A phenylalanine, flanked by leucine and isoleucine in a helix, is the landmark of our site on a bacterial protein containing a HicB-like antitoxin domain.

The target sequence is: MHAVNTLEFDPMRQVVISRGESGYWIAECPSLPGCVSQGLTREEAIRNIKAAIALFIETLKDDGLAVPDDTFETTVIAV

The starting antibody Fv is: VH: QVQLQESGGGLVNLGGSMTLSCVASGFKSDNGPTSWVRQTPEKTLELVAAIFGAEDYTYYPDTLKGRVTISRDNAKKTLYLQMSSLNFEDTALYYCARLEIALPALAYWGQGTTVTVSS VL: DIELTQSPPSLPVSLGDQVSISCRSSQSLLSVSGINFLHWYLQKPGQSPKLVIYKASNRASGVPDRFSGSGSGTDFTLKISRVAAEDLGLYFCSQGYDQRLTFGSGTKLEIK

Co-folded model of the target and the binder:
Amino acid sequence: MHAVNTLEFDPMRQVVISRGESGYWIAECPSLPGCVSQGLTREEAIRNIKAAIALFIETLKDDGLAVPDDTFETTVIAV
Amino acid sequence: QVQLQESGGGLVNLGGSMTLSCVASGFKSDNGPTSWVRQTPEKTLELVAAIFGAEDYTYYPDTLKGRVTISRDNAKKTLYLQMSSLNFEDTALYYCARLEIALPALAYWGQGTTVTVSS
Amino acid sequence: DIELTQSPPSLPVSLGDQVSISCRSSQSLLSVSGINFLHWYLQKPGQSPKLVIYKASNRASGVPDRFSGSGSGTDFTLKISRVAAEDLGLYFCSQGYDQRLTFGSGTKLEIK
Repeated sequence: MHAVNTLEFDPMRQVVISRGESGYWIAECPSLPGCVSQGLTREEAIRNIKAAIALFIETLKDDGLAVPDDTFETTVIAV
Repeated sequence: QVQLQESGGGLVNLGGSMTLSCVASGFKSDNGPTSWVRQTPEKTLELVAAIFGAEDYTYYPDTLKGRVTISRDNAKKTLYLQMSSLNFEDTALYYCARLEIALPALAYWGQGTTVTVSS
Repeated sequence: DIELTQSPPSLPVSLGDQVSISCRSSQSLLSVSGINFLHWYLQKPGQSPKLVIYKASNRASGVPDRFSGSGSGTDFTLKISRVAAEDLGLYFCSQGYDQRLTFGSGTKLEIK
């Protein structure tokens, strides 16, 4: 067990970034269901998902809803 | 109960400038994501600008960057769209529209304000 | 930008007909979490667009159950099982909800 992801860096959220069939980049935040953005470049998709995450969290707080924690763990394995 | 009301449209000369306004009422948060979407005479819908978050992050399509500015004044509950260097392609019905985050989708639309660019 | 191709552009009907409208996306709209970010709007004459279906298959509040959405990935369909006079107008599909939001070209549902 390695809990090195410390709670002192609370704003961190895992993002999945992929390239779609037409060449557009798609970014998704799995801990916030429905939080998806896209961009013409990888860098644009990253900027857009950052903004979307901030929006999603702010709206949940404004509505008095709980903001889900990011409990995902990502591991790279040899196959 | 929630409402969006656009204003400020009208006739404008080629190359001119204008500012559209959208007054929001009945919404819980002033910082909800809000967009300007226009409908051309051919009935095509296209995004013009978006603003969201407490830091007022903005987005503009590449074809409109440099001549369109979105802003908001939360004290007045008003969203603005400033357009400059207007051309005939800017003739359209301009809507403000607001996101419902639980969906998510643009669920709230005003009635629109018409901009006509003439020579 | 992601292009959405609607067909047909015009759909003449009689009241009570069952109709289908197609929307095809240039890129898959299916997210990693299994959500299709495709929405349908109806614009009645002289009115603003109104959300009918969100995330491919969910009816918006107040939308009758004669409306249904289906499809995934790149191909989506809106079906109306018994067209009523209040269903006439211009239908748009759209993708996304944020910075890269785009719309289909529209399908006009009208009395023949």

Every structure and binding outcome here comes from computation, not measurement. Antibody residues carry H: or L: for the heavy or light chain, target residues have no prefix, and numbering is sequential along each chain. Each round modifies the baseline, the best design so far.

## Round 1

The variant with H:A54G and L:V32F is predicted to bind tighter than the start. The starting antibody has no reliable placement, but now L:Phe32 rests against Val16 and hydrogen-bonds through its backbone to Glu28. H:Gly54 makes no lasting contact. An aromatic ring suits nonpolar Val16, though either substitution could be responsible. Both enter the baseline.

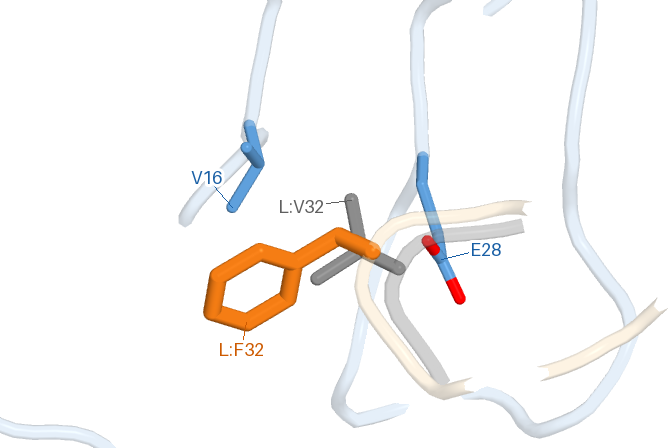
L:V32F beside Val16 and Glu28, with the old side chain gray, the new one orange and target residues blue. Each close-up shows one of several predicted models, with close polar atoms joined by dashes; the text goes by what most predictions agree on, which may be fewer bonds.

## Round 2

Per the model, H:N31H with L:Q27I probably lowers affinity. H:Asn31 only grazes Glu58, whereas L:Gln27 lies against Gly20, Ser22 and Tyr24, hydrogen-bonding to the last two. Isoleucine cannot form side-chain hydrogen bonds, a plausible cost, but the variant's placement is too uncertain to check. The baseline stands.

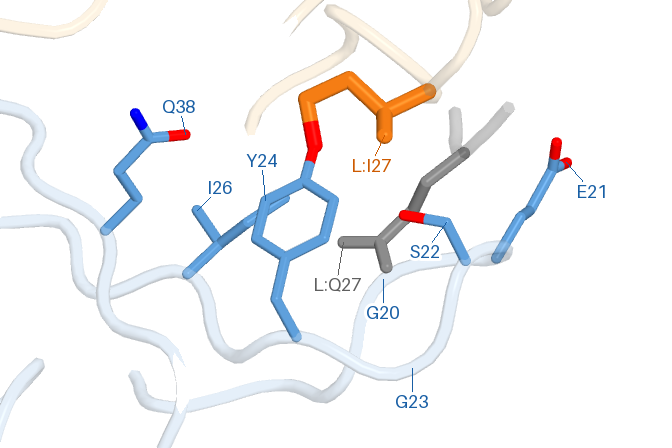
L:Q27I near Gly20, Ser22 and Tyr24.

## Round 3

For H:G53Y with L:F37V, the model expects binding to fall. H:Gly53 brushes Glu58, and L:Phe37 covers Gly34 and Val36. Tyrosine may crowd the first spot, or valine may underfill the second, but the variant docks too uncertainly to tell. Neither is kept.

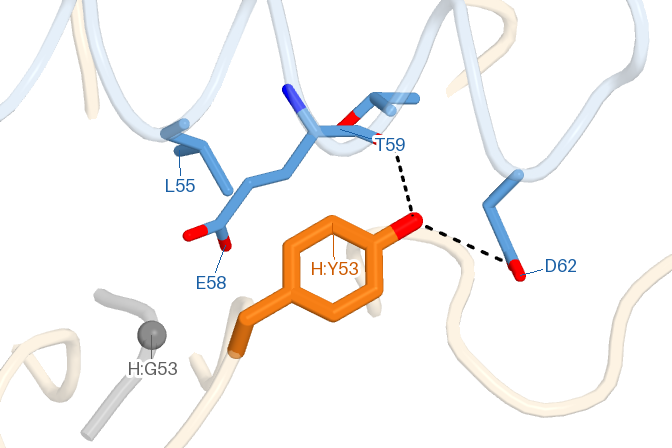
H:G53Y near Leu55, Glu58, Thr59 and Asp62.

## Round 4

Here L:Y97N with L:R100T lowers predicted binding. L:Tyr97 touches Val36 and Phe56 and hydrogen-bonds to the Val36 backbone. L:Arg100 lies along Tyr24 and Gln38 and forms a salt bridge with Glu44. The shorter replacements may fail to span these gaps, and no convincing complex emerges. We drop both.

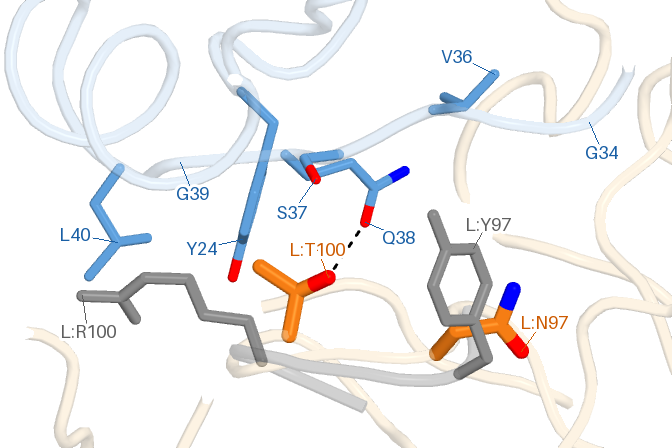
L:Y97N and L:R100T near Tyr24, Val36, Ser37 and Gln38.

## Round 5

If we introduce H:A102L and L:S31T, we see tighter predicted binding. H:Ala102 has no stable partner, while leucine reaches Phe56, Thr59 and Leu60, plausibly burying nonpolar helix surface. L:Thr31 preserves serine's hydrogen bond to Glu28 and adds packing there.

The antibody also shifts, and a hydrogen bond from H:Lys28 to the Asp62 backbone replaces one between H:Ser29 and Asp62. We cannot divide the credit, and both substitutions carry forward.

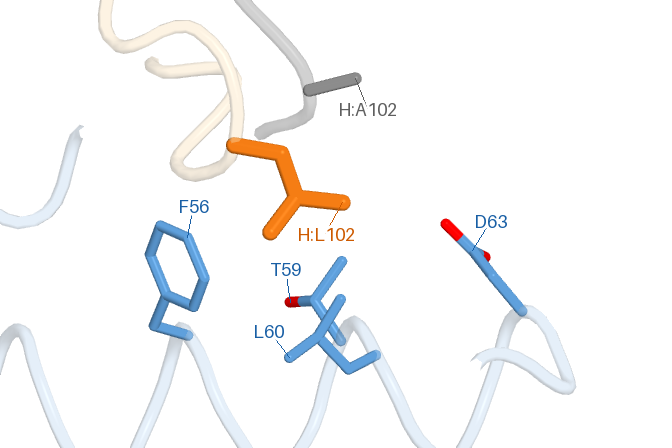
H:A102L beside Phe56, Thr59 and Leu60.

## Round 6

Against the target, the L:F32W variant is predicted to perform on par with the baseline. Tryptophan retains the Val16 contact and the backbone bond to Glu28, and spreads onto Glu28 and Pro30. More contact need not help: phenylalanine apparently suffices, and it stays.

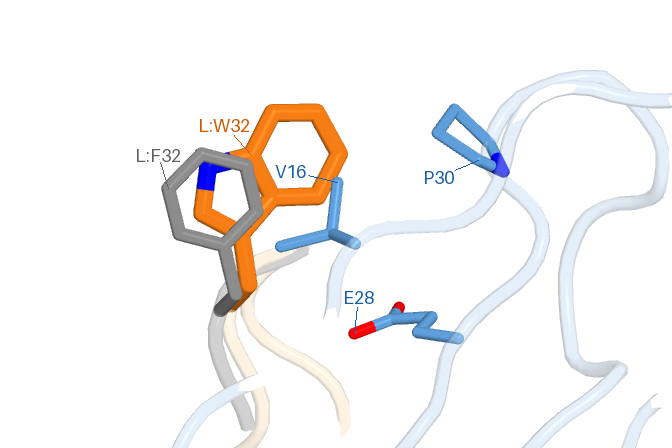
L:F32W beside Val16, Glu28 and Pro30.

## Round 7

The variant with H:P33N and H:G54K binds about the same as the baseline, by prediction. The nonpolar ring of H:Pro33 sits against Leu55, which asparagine only skims, and H:Phe52 loses Ala51. Neither H:Gly54 nor H:Lys54 steadily engages the target. A tie can mean two neutral changes or two that cancel. The pair is set aside.

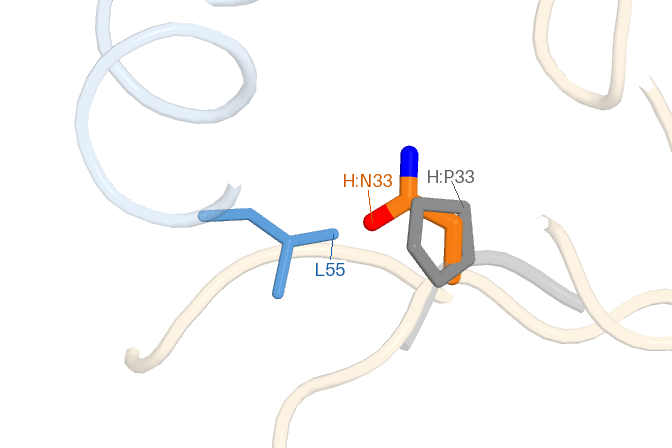
H:P33N beside Leu55.

## Round 8

Per the model, H:G54K alone probably boosts affinity. Lysine, like glycine, has no steady partner, so direct contacts do not explain the gain. Long-range attraction to the acidic target is one possibility. Elsewhere, H:Tyr57 gains Ala51, L:Phe37 gains Gly34, and L:Tyr97 gains Ser37 while losing its bond to the Val36 backbone.

Lysine joins the baseline. In hindsight, H:P33N probably offsets its benefit in round 7.

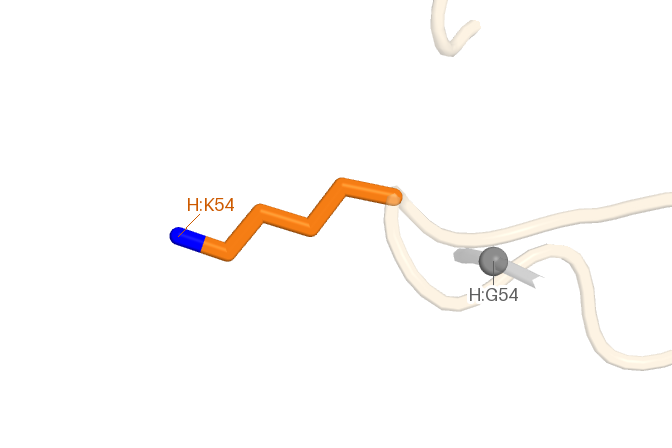
H:G54K, with no target residue close enough to draw.

## Round 9

For H:K28R with H:P104M, binding is expected to fall. H:Lys28 hydrogen-bonds to the Asp62 backbone and pairs with the negative charge of Asp63. In a shifted complex, arginine meets Asp63 and Gly64 without that salt bridge. H:Met104 touches Gly34 as proline does, but may loosen the loop. Either change could be the cost, and neither is kept.

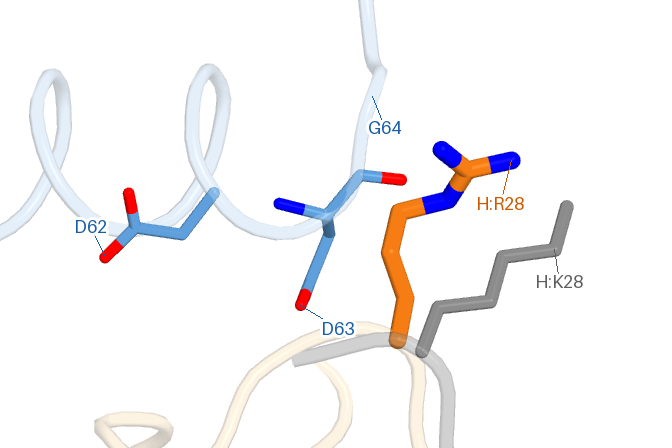
H:K28R near Asp62, Asp63 and Gly64, with the old binder overlaid on the new pose.

## Round 10

Here H:K28R with L:Y97W lowers computed binding. Arginine now reproduces lysine's contacts, so suspicion falls on tryptophan. L:Tyr97 lies along Val36, Ser37 and Gln38 and hydrogen-bonds to Gln38. The larger ring instead meets Ser37 and Ala52 and bonds to the Val36 backbone, while L:Gln99 loses its bond to the Gln38 backbone. The baseline remains.

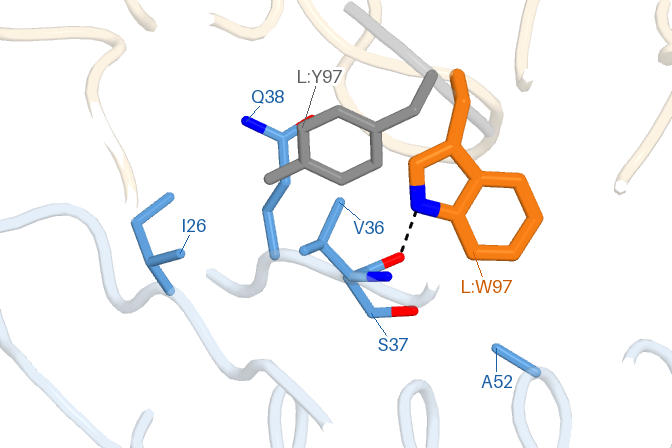
L:Y97W near Val36, Ser37, Gln38 and Ala52.

## Round 11

If we introduce L:Y97F and L:R100F, modelled binding holds steady. Lacking the hydroxyl, L:Phe97 gives up the Gln38 hydrogen bond and touches only Val36. L:Phe100 extends arginine's Gln38 contact to Tyr24, Gly39 and Leu40. New packing may compensate for lost polar contacts, but the pair is not adopted.

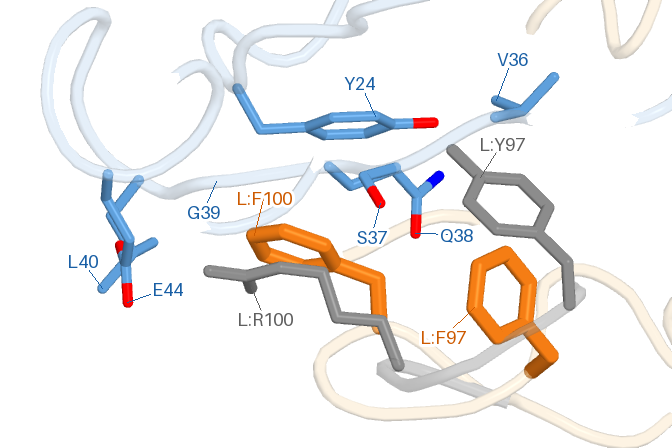
L:Y97F and L:R100F near Tyr24, Val36, Gln38 and Leu40.

## Round 12

Against the target, the L:Q99R variant is predicted to perform far worse than the baseline. Glutamine nestles against Gln38, with hydrogen bonds involving both residues' backbones. Arginine abandons these, touches Asn48 and brings its positive charge close to Arg47. L:Tyr97 also loses its Gln38 bond. Lost hydrogen bonds and repulsion likely combine, so glutamine stays.

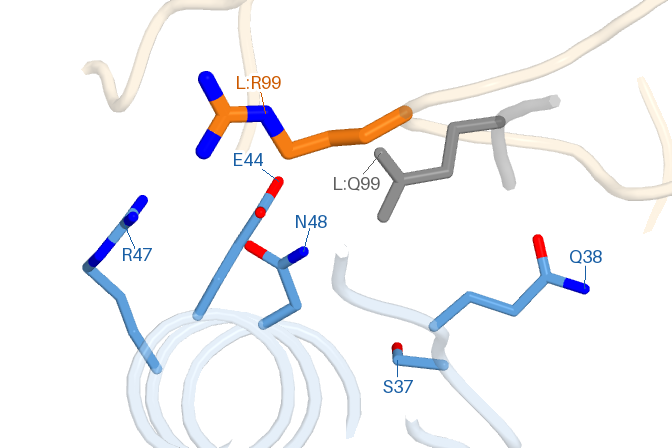
L:Q99R near Gln38, Arg47 and Asn48.

## Round 13

The variant with H:A107R and L:Y97W is predicted to bind more weakly than the baseline. Neither H:Ala107 nor H:Arg107 holds a target contact. Tryptophan again trades the Gln38 bond for one to the Val36 backbone, and L:Asp98 loses its bond to Ser37. This second setback suggests tryptophan fits poorly, although it is not tested alone. Both are discarded.

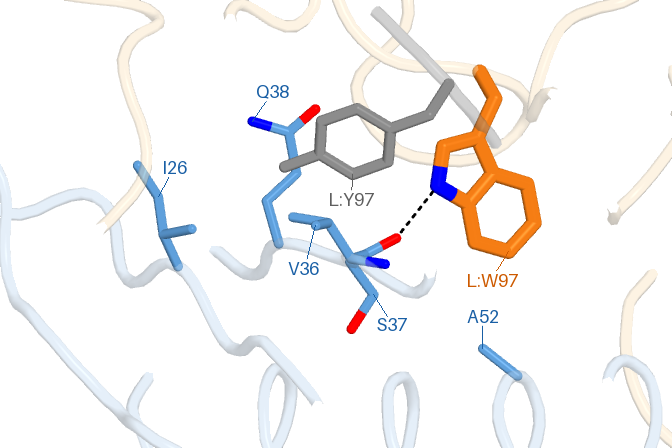
L:Y97W near Ile26, Val36, Ser37 and Gln38.

## Round 14

Per the model, H:Y57W with H:I101L probably lowers affinity sharply. H:Tyr57 contacts Arg47 and Ala51, but tryptophan keeps only Ala51. H:Leu101 meets Leu55, Phe56 and Thr59 just as isoleucine does. Elsewhere, H:Phe52 loses Asn48 and L:Tyr97 loses its Gln38 bond. Altered shapes may disturb the wider fit, though the contacts do not fully explain so large a drop. We keep neither.

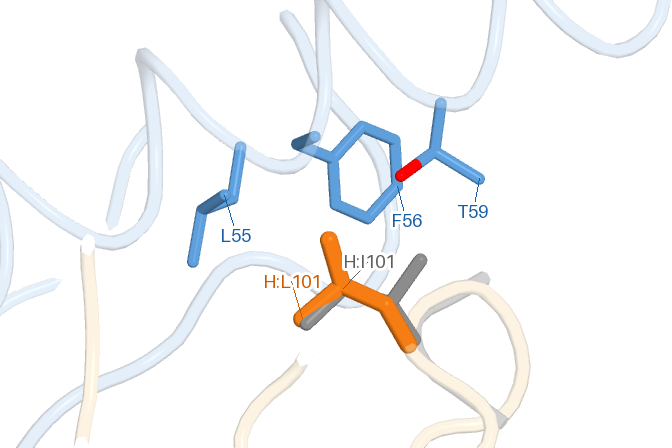
H:I101L beside Leu55, Phe56 and Thr59.

## Round 15

For H:Y57K with L:D98Y, the model expects binding to fall. Lysine loses the ring's contacts with Ala51 and Arg47, which may repel it. L:Tyr98 gives up aspartate's hydrogen bond to Ser37 and leans on Leu55. As the antibody shifts, H:Lys54 gains a salt bridge to Asp62, but H:Lys28 loses its own to Asp63. The baseline is unchanged.

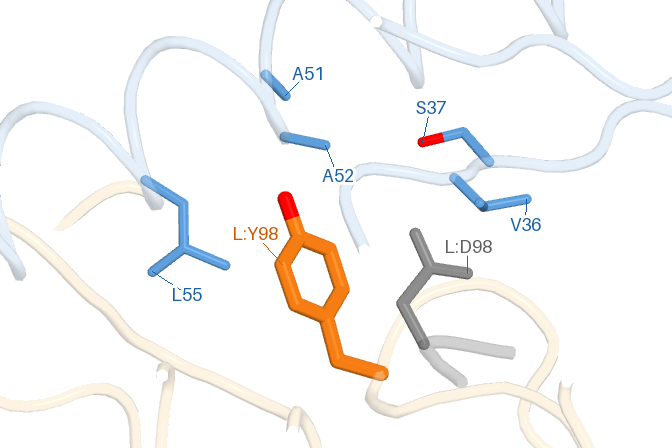
L:D98Y near Ser37 and Leu55.

## The resulting design

The best design is that of round 8, carrying H:A54K (by way of glycine), H:A102L, L:S31T and L:V32F. It is predicted to bind far better than the start, with moderate confidence in its modelled interface.

Its sequence is: VH: QVQLQESGGGLVNLGGSMTLSCVASGFKSDNGPTSWVRQTPEKTLELVAAIFGKEDYTYYPDTLKGRVTISRDNAKKTLYLQMSSLNFEDTALYYCARLEILLPALAYWGQGTTVTVSS VL: DIELTQSPPSLPVSLGDQVSISCRSSQSLLTFSGINFLHWYLQKPGQSPKLVIYKASNRASGVPDRFSGSGSGTDFTLKISRVAAEDLGLYFCSQGYDQRLTFGSGTKLEIK

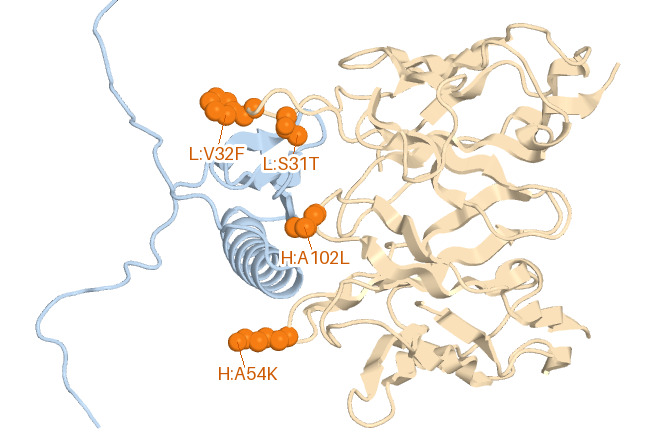
The final complex, with the target pale blue, the binder pale orange and side chains that differ from the start as orange spheres.

On the target's helix, the predictions favor nonpolar cover: H:Ile101 and H:Leu102 around Phe56, H:Pro33 on Leu55, and the rings of H:Phe52 and H:Tyr57 by Arg47, Asn48 and Ala51. They also favor lysines, with H:Lys28 at Asp62 and Asp63, and H:Lys54 despite its lack of direct contact.

Along the strands, they favor hydrogen-bonding partners: L:Tyr97, L:Asp98 and especially L:Gln99 at Ser37 and Gln38, and small hydroxyl-bearing L:Thr31 and L:Ser33 at Glu28. Aromatic L:Phe32 and L:Phe37 cover Val16 and Val36, while polar L:Gln27 holds the loop at Ser22.

The clearest change to avoid is replacing L:Gln99 with a positive charge near Arg47. With less certainty, since the substitutions come in pairs, the predictions also disfavor shrinking the contacting aromatics, enlarging H:Tyr57 or L:Tyr97 to tryptophan, and treating swaps such as H:I101L or H:K28R as harmless.